Researcher: The target is a DUF2188 domain-containing protein from Cellulomonadaceae.

Target sequence: MEVLGREEATMVQVHTIHDGGQWRNRVDGLQQGTAYDDRSCAVAAGRLIVSELGGTFYGHDVDGHVVESWASSARPRRETVTARYTA

Starting minibinder: SKELEELFEERAKEFEELIETSPNLSEEVREELKSDLSILENILKSGKATVKIVKKIYAIIDKSISKYRKEISHEIEDALYFLIYILLHIAKQ

Predicted structure:
């Protein structure tokens, strides 16, 4: 049964951005307060958000250009690993 | 969505365990973090998770975190922000 009047789930957009010598994730326009010294740590955190919620990740360089992107569907399926066990 | 509410509940329990077991938190900061969690849980339970409300709550909690950021690990910060992102995603549905 479809959910009556329910909108399709909106994909999250995450941007890893350079800010004042540190790196932050911006999630659907919300500026994250957590700042990382290492870009790779910020990227890992941002991609995790996308993998959990479904959406698109954009990694920026120090000049603000998008230099990587990645998309994922939402990850709900630890139980489905168990189901595959019986096949 | 039920899947997102379940994700929120799972991550909220993990957050509560994280702040209860962290040896580096003062009682004051621990109480502040528990208060932040309670605000988010109440918004979820109330059914009032609109985009506008979640953004206002984000600003309040972000300011609270900034007061104690040096005492709070990145793991704690990220976990708390993630709960807000789940609520925002719920609100957009």
């Amino acid at each position: 049964m479809e959910v009556l009047g329910r909108e399709e789930a909106t994909m999250v957009q995450v941007h890893t951005i350079h800010d004042g010598g540190q790196w932050r994730n911006r999630v659907d326009g919300l500026q994250q307060g957590t700042a990382y010294d290492d870009r790779s740590c910020a990227v890992a955190a941002g991609r995790l958000i996308v993998s959990e919620l479904g959406g698109t990740f954009y990694g920026h360089d120090v000049d603000g250009h998008v230099v990587e992107s990645w998309a994922s569907s939402a990850r709900p399926r630890r139980e489905t690993v168990t189901a595959r066990y019986t096949a | 969505s039920k899947e997102l509410e379940e994700l929120f509940e799972e991550r909220a329990k993990e957050f509560e365990e994280l702040i209860e077991t962290s040896p580096n938190l003062s009682e004051e900061v621990r109480e502040e973090l528990k208060s932040d969690l309670s605000i988010l849980e109440n918004i979820l339970k109330s059914g009032k998770a609109t985009v506008k409300i979640v953004k206002k709550i984000y600003a309040i909690i972000d300011k609270s975190i900034s007061k104690y950021r040096k005492e709070i690990s990145h793991e704690i910060e990220d976990a708390l922000y993630f709960l807000i992102y789940i609520l925002l995603h719920i609100a957009k549905q």

Modeller: All structures and binding effects here are computed from modelled interfaces, not measured.

Researcher: Binder E75, on helix 4, has no steady contact with the target. What does E75D do?

Modeller: Predicted affinity is essentially unchanged, so the baseline stays. The shorter aspartate finds no steady partner either.

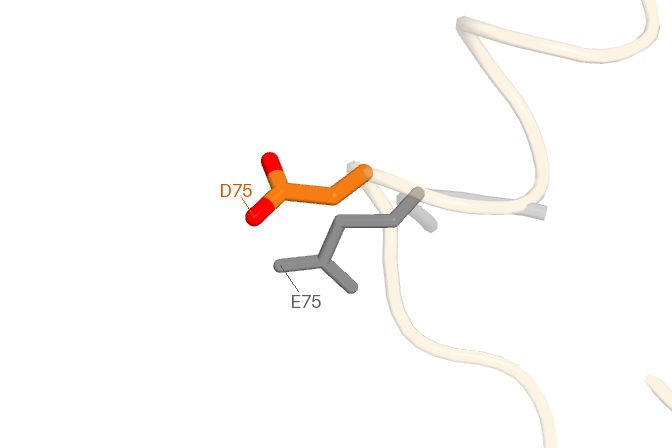
E75D, with the old side chain gray and the new one orange; target residues, otherwise blue, are too distant to draw. Throughout, dashed lines are the polar contacts of just the one model drawn; a bond that most other predictions lack is treated as absent in the text.

Researcher: Binder Y85, also on helix 4, rests against target V27 and I49. What about Y85V?

Modeller: It ranks about level and is not kept. Valine still reaches target V27 but not I49, and hydrogen bonds from binder D78 and Y81 disappear, apparently at little cost.

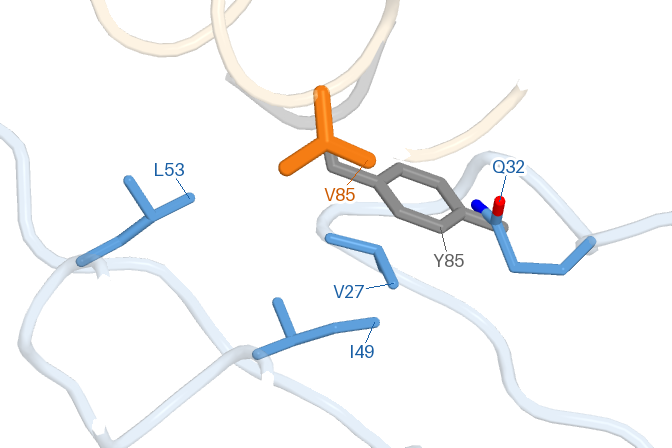
Y85V with target V27, Q32, I49 and L53.

Researcher: Binder H89 touches target T10, M11 and L53, hydrogen-bonding to the T10 and L53 backbones. And H89V?

Modeller: Predicted affinity rises sharply, making this design the baseline. Valine retains only target L53, while binder L88 gains target D28 and binder K92 hydrogen-bonds to the target M11 backbone. An aliphatic side chain probably suits this largely nonpolar patch better than histidine.

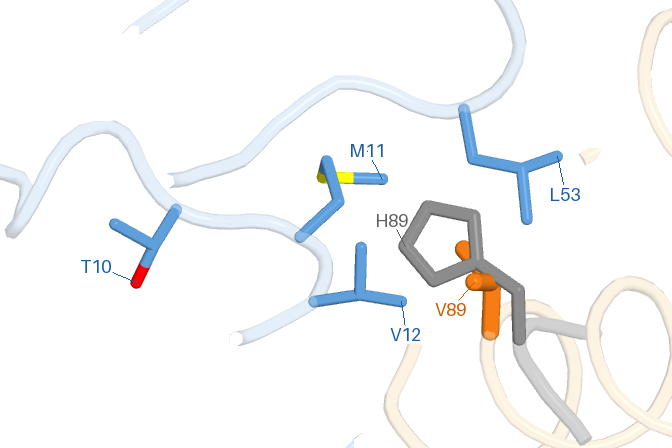
H89V with target T10, M11, V12 and L53.

Researcher: On helix 1, binder L7 only grazes target L53. How does L7K fare?

Modeller: The predicted effect is neutral, so leucine stays. Lysine forms a salt bridge with target E52, perhaps offset by binder Y58 losing its packing against target Q31.

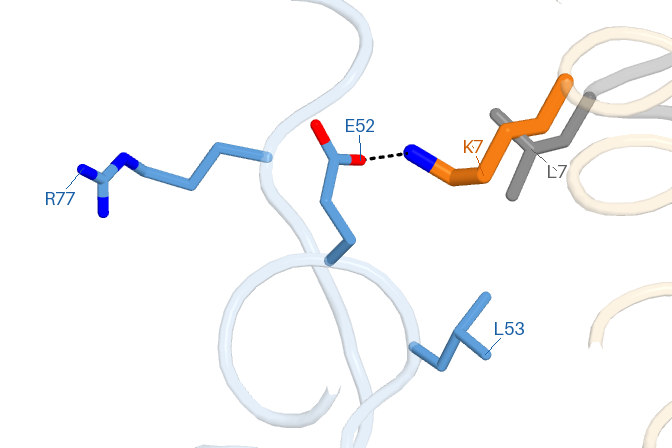
L7K with target E52, L53 and R77.

Researcher: Nearby, binder E10 has no lasting target contact. What happens with E10Q?

Modeller: It is predicted to strengthen binding and joins the baseline. Glutamine brushes target R77 through T80, while binder L7 meets target P76 and binder R11 meets target R77, despite their like charges. These contacts do not clearly explain the gain.

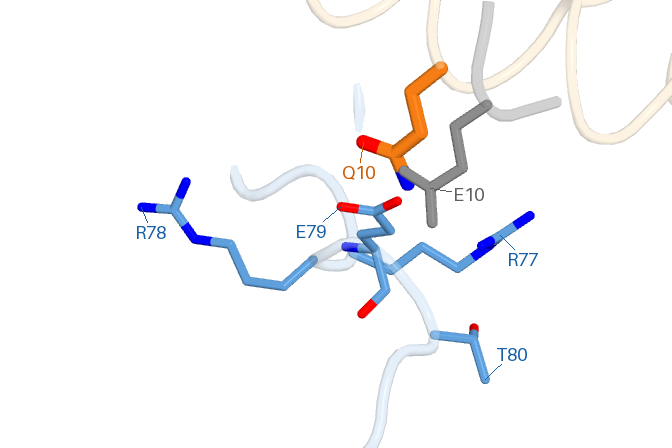
E10Q with target R77, R78, E79 and T80.

Researcher: Binder R11 forms a salt bridge with target E52 and lies against target R77, hydrogen-bonding to its backbone. What about R11K?

Modeller: Predicted affinity falls, and arginine stays. Lysine keeps the charge but holds no steady contact, suggesting that arginine's reach and branched hydrogen-bonding group matter.

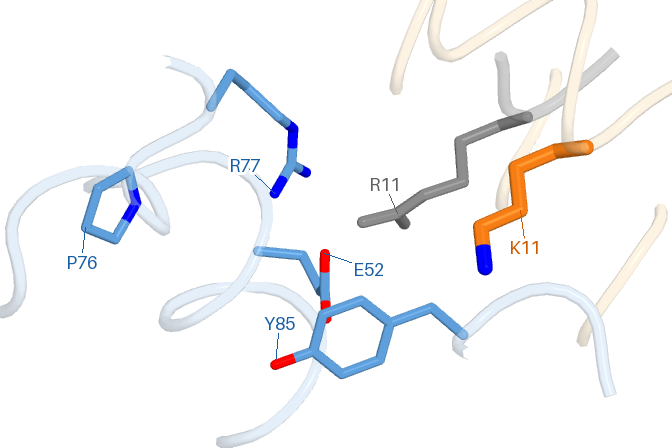
R11K with target E52, P76 and R77.

Researcher: On helix 4, binder Y81 lies over target Q32 and G33. And Y81D?

Modeller: That design ranks far lower and is dropped. Aspartate scarcely reaches either residue, and helix 1 loses contacts with target P76 and R77. A broad ring probably covers the backbone around glycine as a small, charged group cannot.

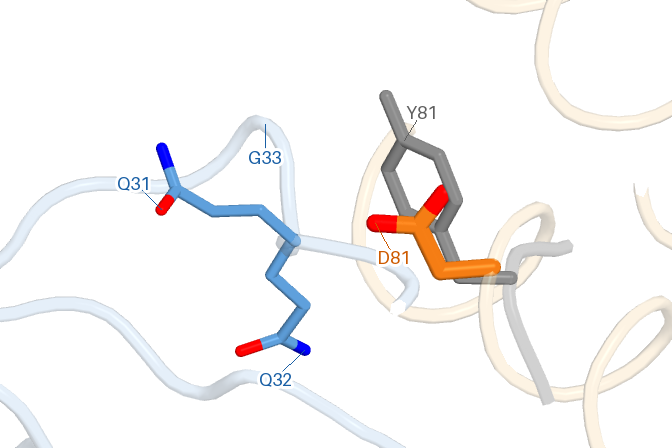
Y81D with target Q31, Q32 and G33.

Researcher: Binder Y58, on helix 3, touches target L30 and hydrogen-bonds to the target Q31 backbone. What does Y58N do?

Modeller: It is computed to be favorable and is carried forward. Asparagine contacts target L30 and Q32 and bonds to the Q31 and Q32 backbones. The pose shifts: binder V54, D62 and H74 gain target L30, Q32 and Y36 respectively, while helix 1 releases target P76 and R77. The compact amide may let this target loop settle closer.

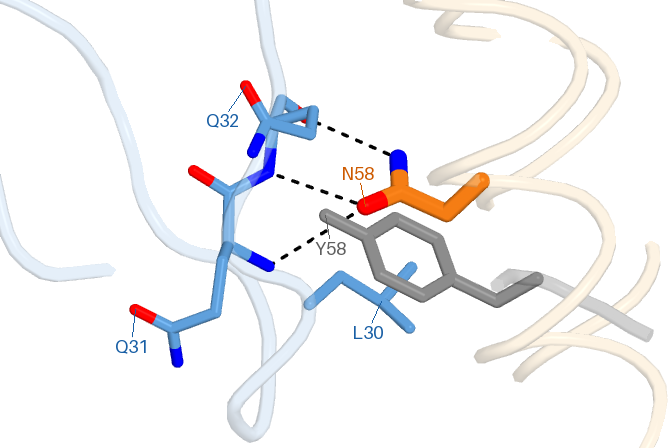
Y58N with target L30, Q31 and Q32.

Researcher: Binder D62 now sits against target Q32. How does D62R compare?

Modeller: It ranks lower, so the baseline holds. Arginine contacts target Q31 instead, binder N58 loses its backbone bonds, and binder V54 leaves target L30. The long side chain seems to disturb its neighbours' fit.

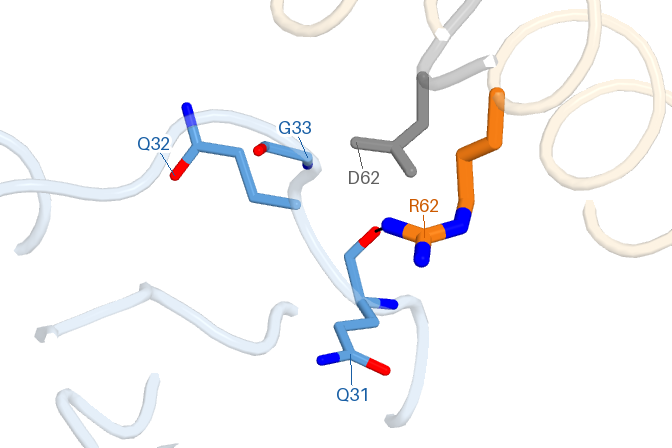
D62R with target Q31, Q32 and G33.

Researcher: Binder N58 touches target L30 and Q32 and bonds to that loop's backbone. What about N58E?

Modeller: The predicted effect is strongly negative, and asparagine stays. The complex cannot be placed reliably, so the new contacts are unknown. One possible cause is that glutamate's side chain cannot donate hydrogen bonds, as tyrosine and asparagine can.

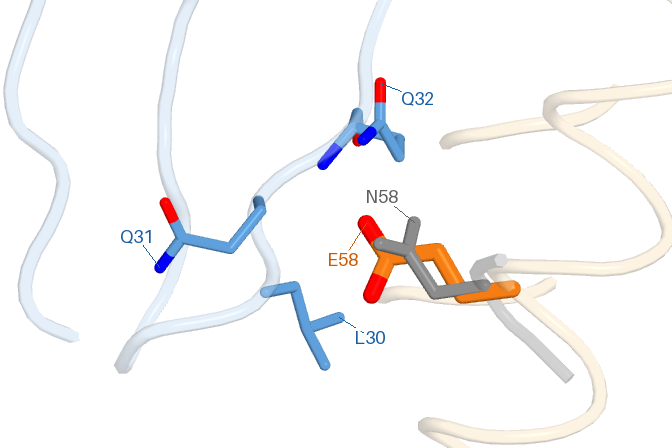
N58E laid onto the earlier design's pose, with target L30, Q31 and Q32.

Researcher: Back at binder D62, against target Q32, what does D62L do?

Modeller: It is predicted to weaken binding and is set aside. Leucine touches target Q31 and Q32, but binder N58 loses its bond to the Q32 backbone, and binder V54 and H74 lose target L30 and Y36. Those losses probably outweigh the added contact.

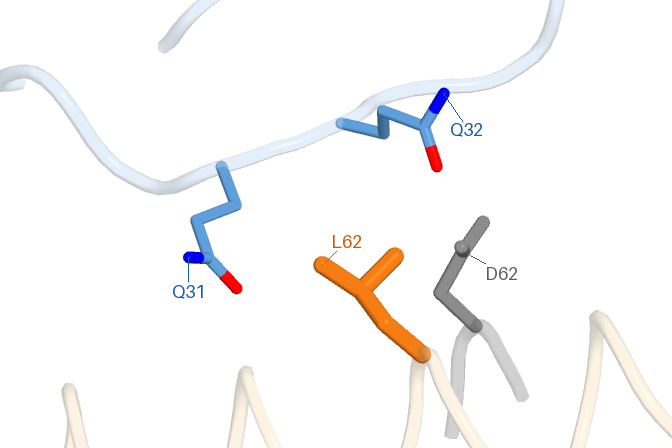
D62L with target Q31 and Q32.

Researcher: Binder F82, on helix 4, leans on target E52 and L53. And F82K?

Modeller: Predicted affinity falls steeply, so phenylalanine remains. Lysine makes a salt bridge with target E52, but neither it nor binder V89 holds target L53. The charge pair apparently cannot replace nonpolar cover of that leucine.

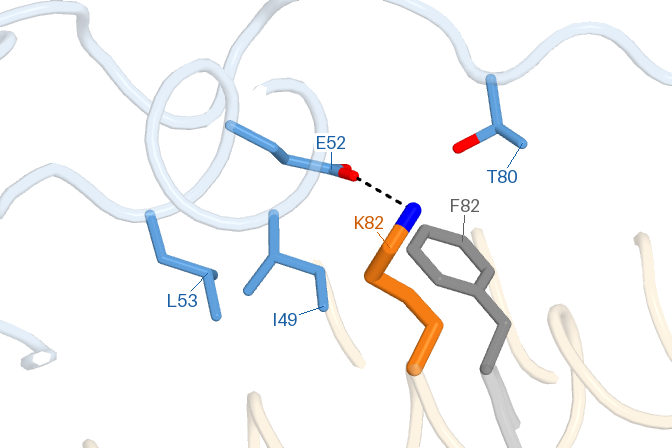
F82K with target I49, E52, L53 and T80.

Researcher: Binder D78 hydrogen-bonds to target T34 and Y36. How does D78Q fare?

Modeller: It is computed to be highly unfavorable and is not adopted. Glutamine keeps those partners and adds target Q32, and other hydrogen bonds appear along helix 4. However, binder N58 loses its backbone bonds and binder V54 loses target L30. The longer side chain may favor helix 4 at the expense of helix 3, and the lost charge could also matter.

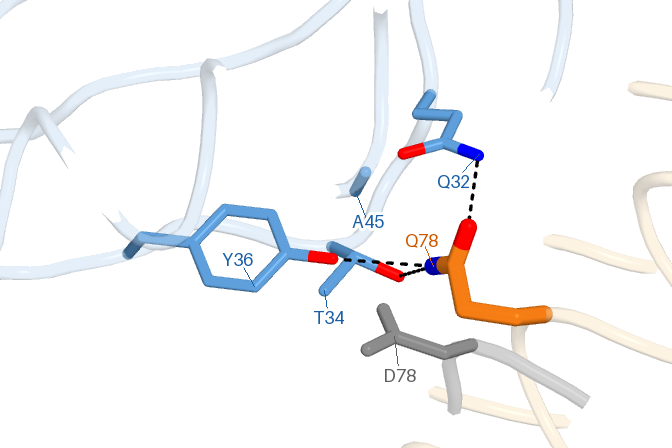
D78Q with target Q32, T34, Y36 and A45.

Researcher: Binder V89 contacts target L53. What happens with V89L?

Modeller: Predicted affinity hardly moves, and valine stays. Leucine adds target T10, M11 and V12 without evident benefit, suggesting that aliphatic character matters more here than size.

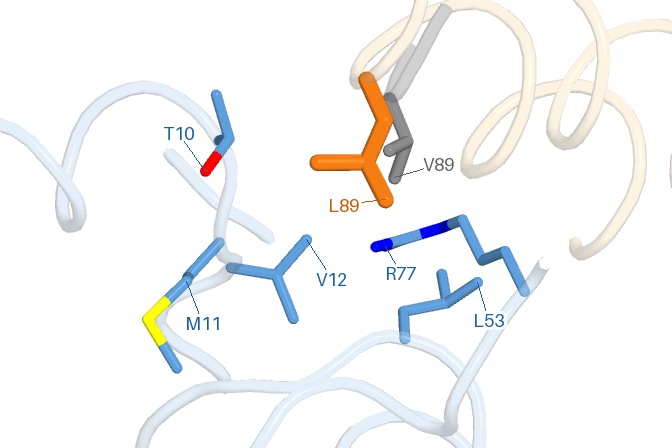
V89L with target T10, M11, V12 and L53.

Researcher: And D62N, where the binder's aspartate rests on target Q32?

Modeller: The predicted effect is negative, leaving the baseline in place. Asparagine bonds to the target Q31 backbone, but binder N58 loses its hold on target Q32, and binder V54 loses target L30. The new amide may compete with N58 for the loop.

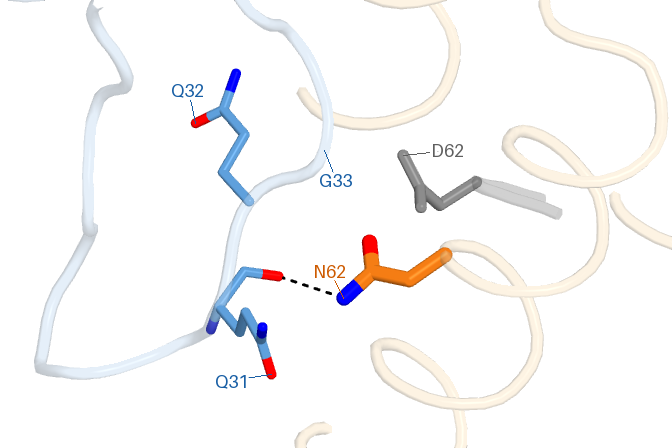
D62N with target Q31, Q32 and G33.

Researcher: Binder L7 makes only glancing contact with target L53. What about L7Y?

Modeller: It ranks alongside the baseline and is not kept. Tyrosine hydrogen-bonds to target E52 and touches target R77, while binder R11 loses its salt bridge to E52, plausibly an even trade.

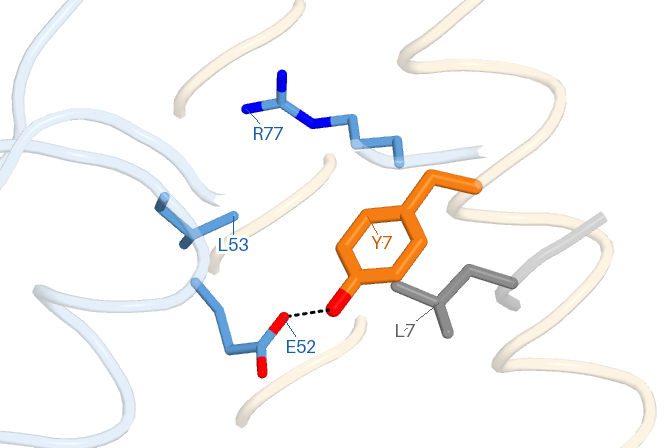
L7Y with target E52, L53 and R77.

Researcher: Which design is best overall?

Modeller: The one carrying the substitutions H89V, E10Q and Y58N. It ranks far higher than the start, with a confidently predicted interface.

Final sequence: SKELEELFEQRAKEFEELIETSPNLSEEVREELKSDLSILENILKSGKATVKIVKKINAIIDKSISKYRKEISHEIEDALYFLIYILLVIAKQ

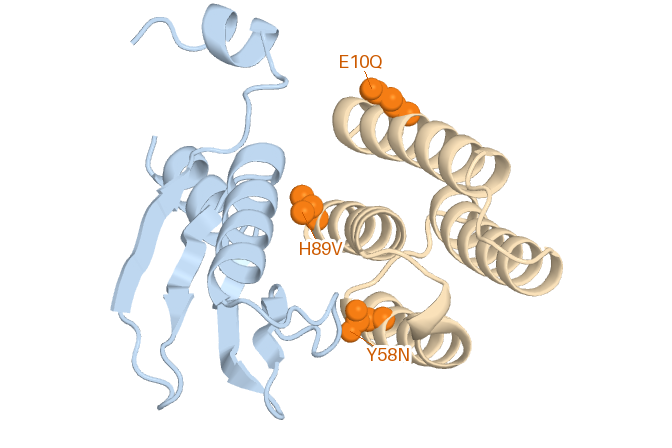
The final complex, with the target pale blue, the binder pale orange and the side chains changed from the start as orange spheres.

Researcher: What does this target want from a binder?

Modeller: The predictions favor an interface carried by binder helices 3 and 4. On helix 4, they favor aromatic Y81 over target Q32 and G33, nonpolar F82 and an aliphatic residue at 89 against target L53, and short, acidic D78 bonding to target T34 and Y36. Binder position 85 tolerates valine as well as tyrosine.

On helix 3, they favor a small neutral amide at 58 for the target Q31 and Q32 backbones, with aspartate at 62. On helix 1, they prefer arginine at 11 for target E52 and glutamine over glutamate at 10, while position 7 is permissive.

They disfavor aspartate at binder position 81, lysine at 82 and glutamate at 58, along with substitutions that add contacts while loosening the hold of binder V54 and N58 on the target's L30 to Q32 loop.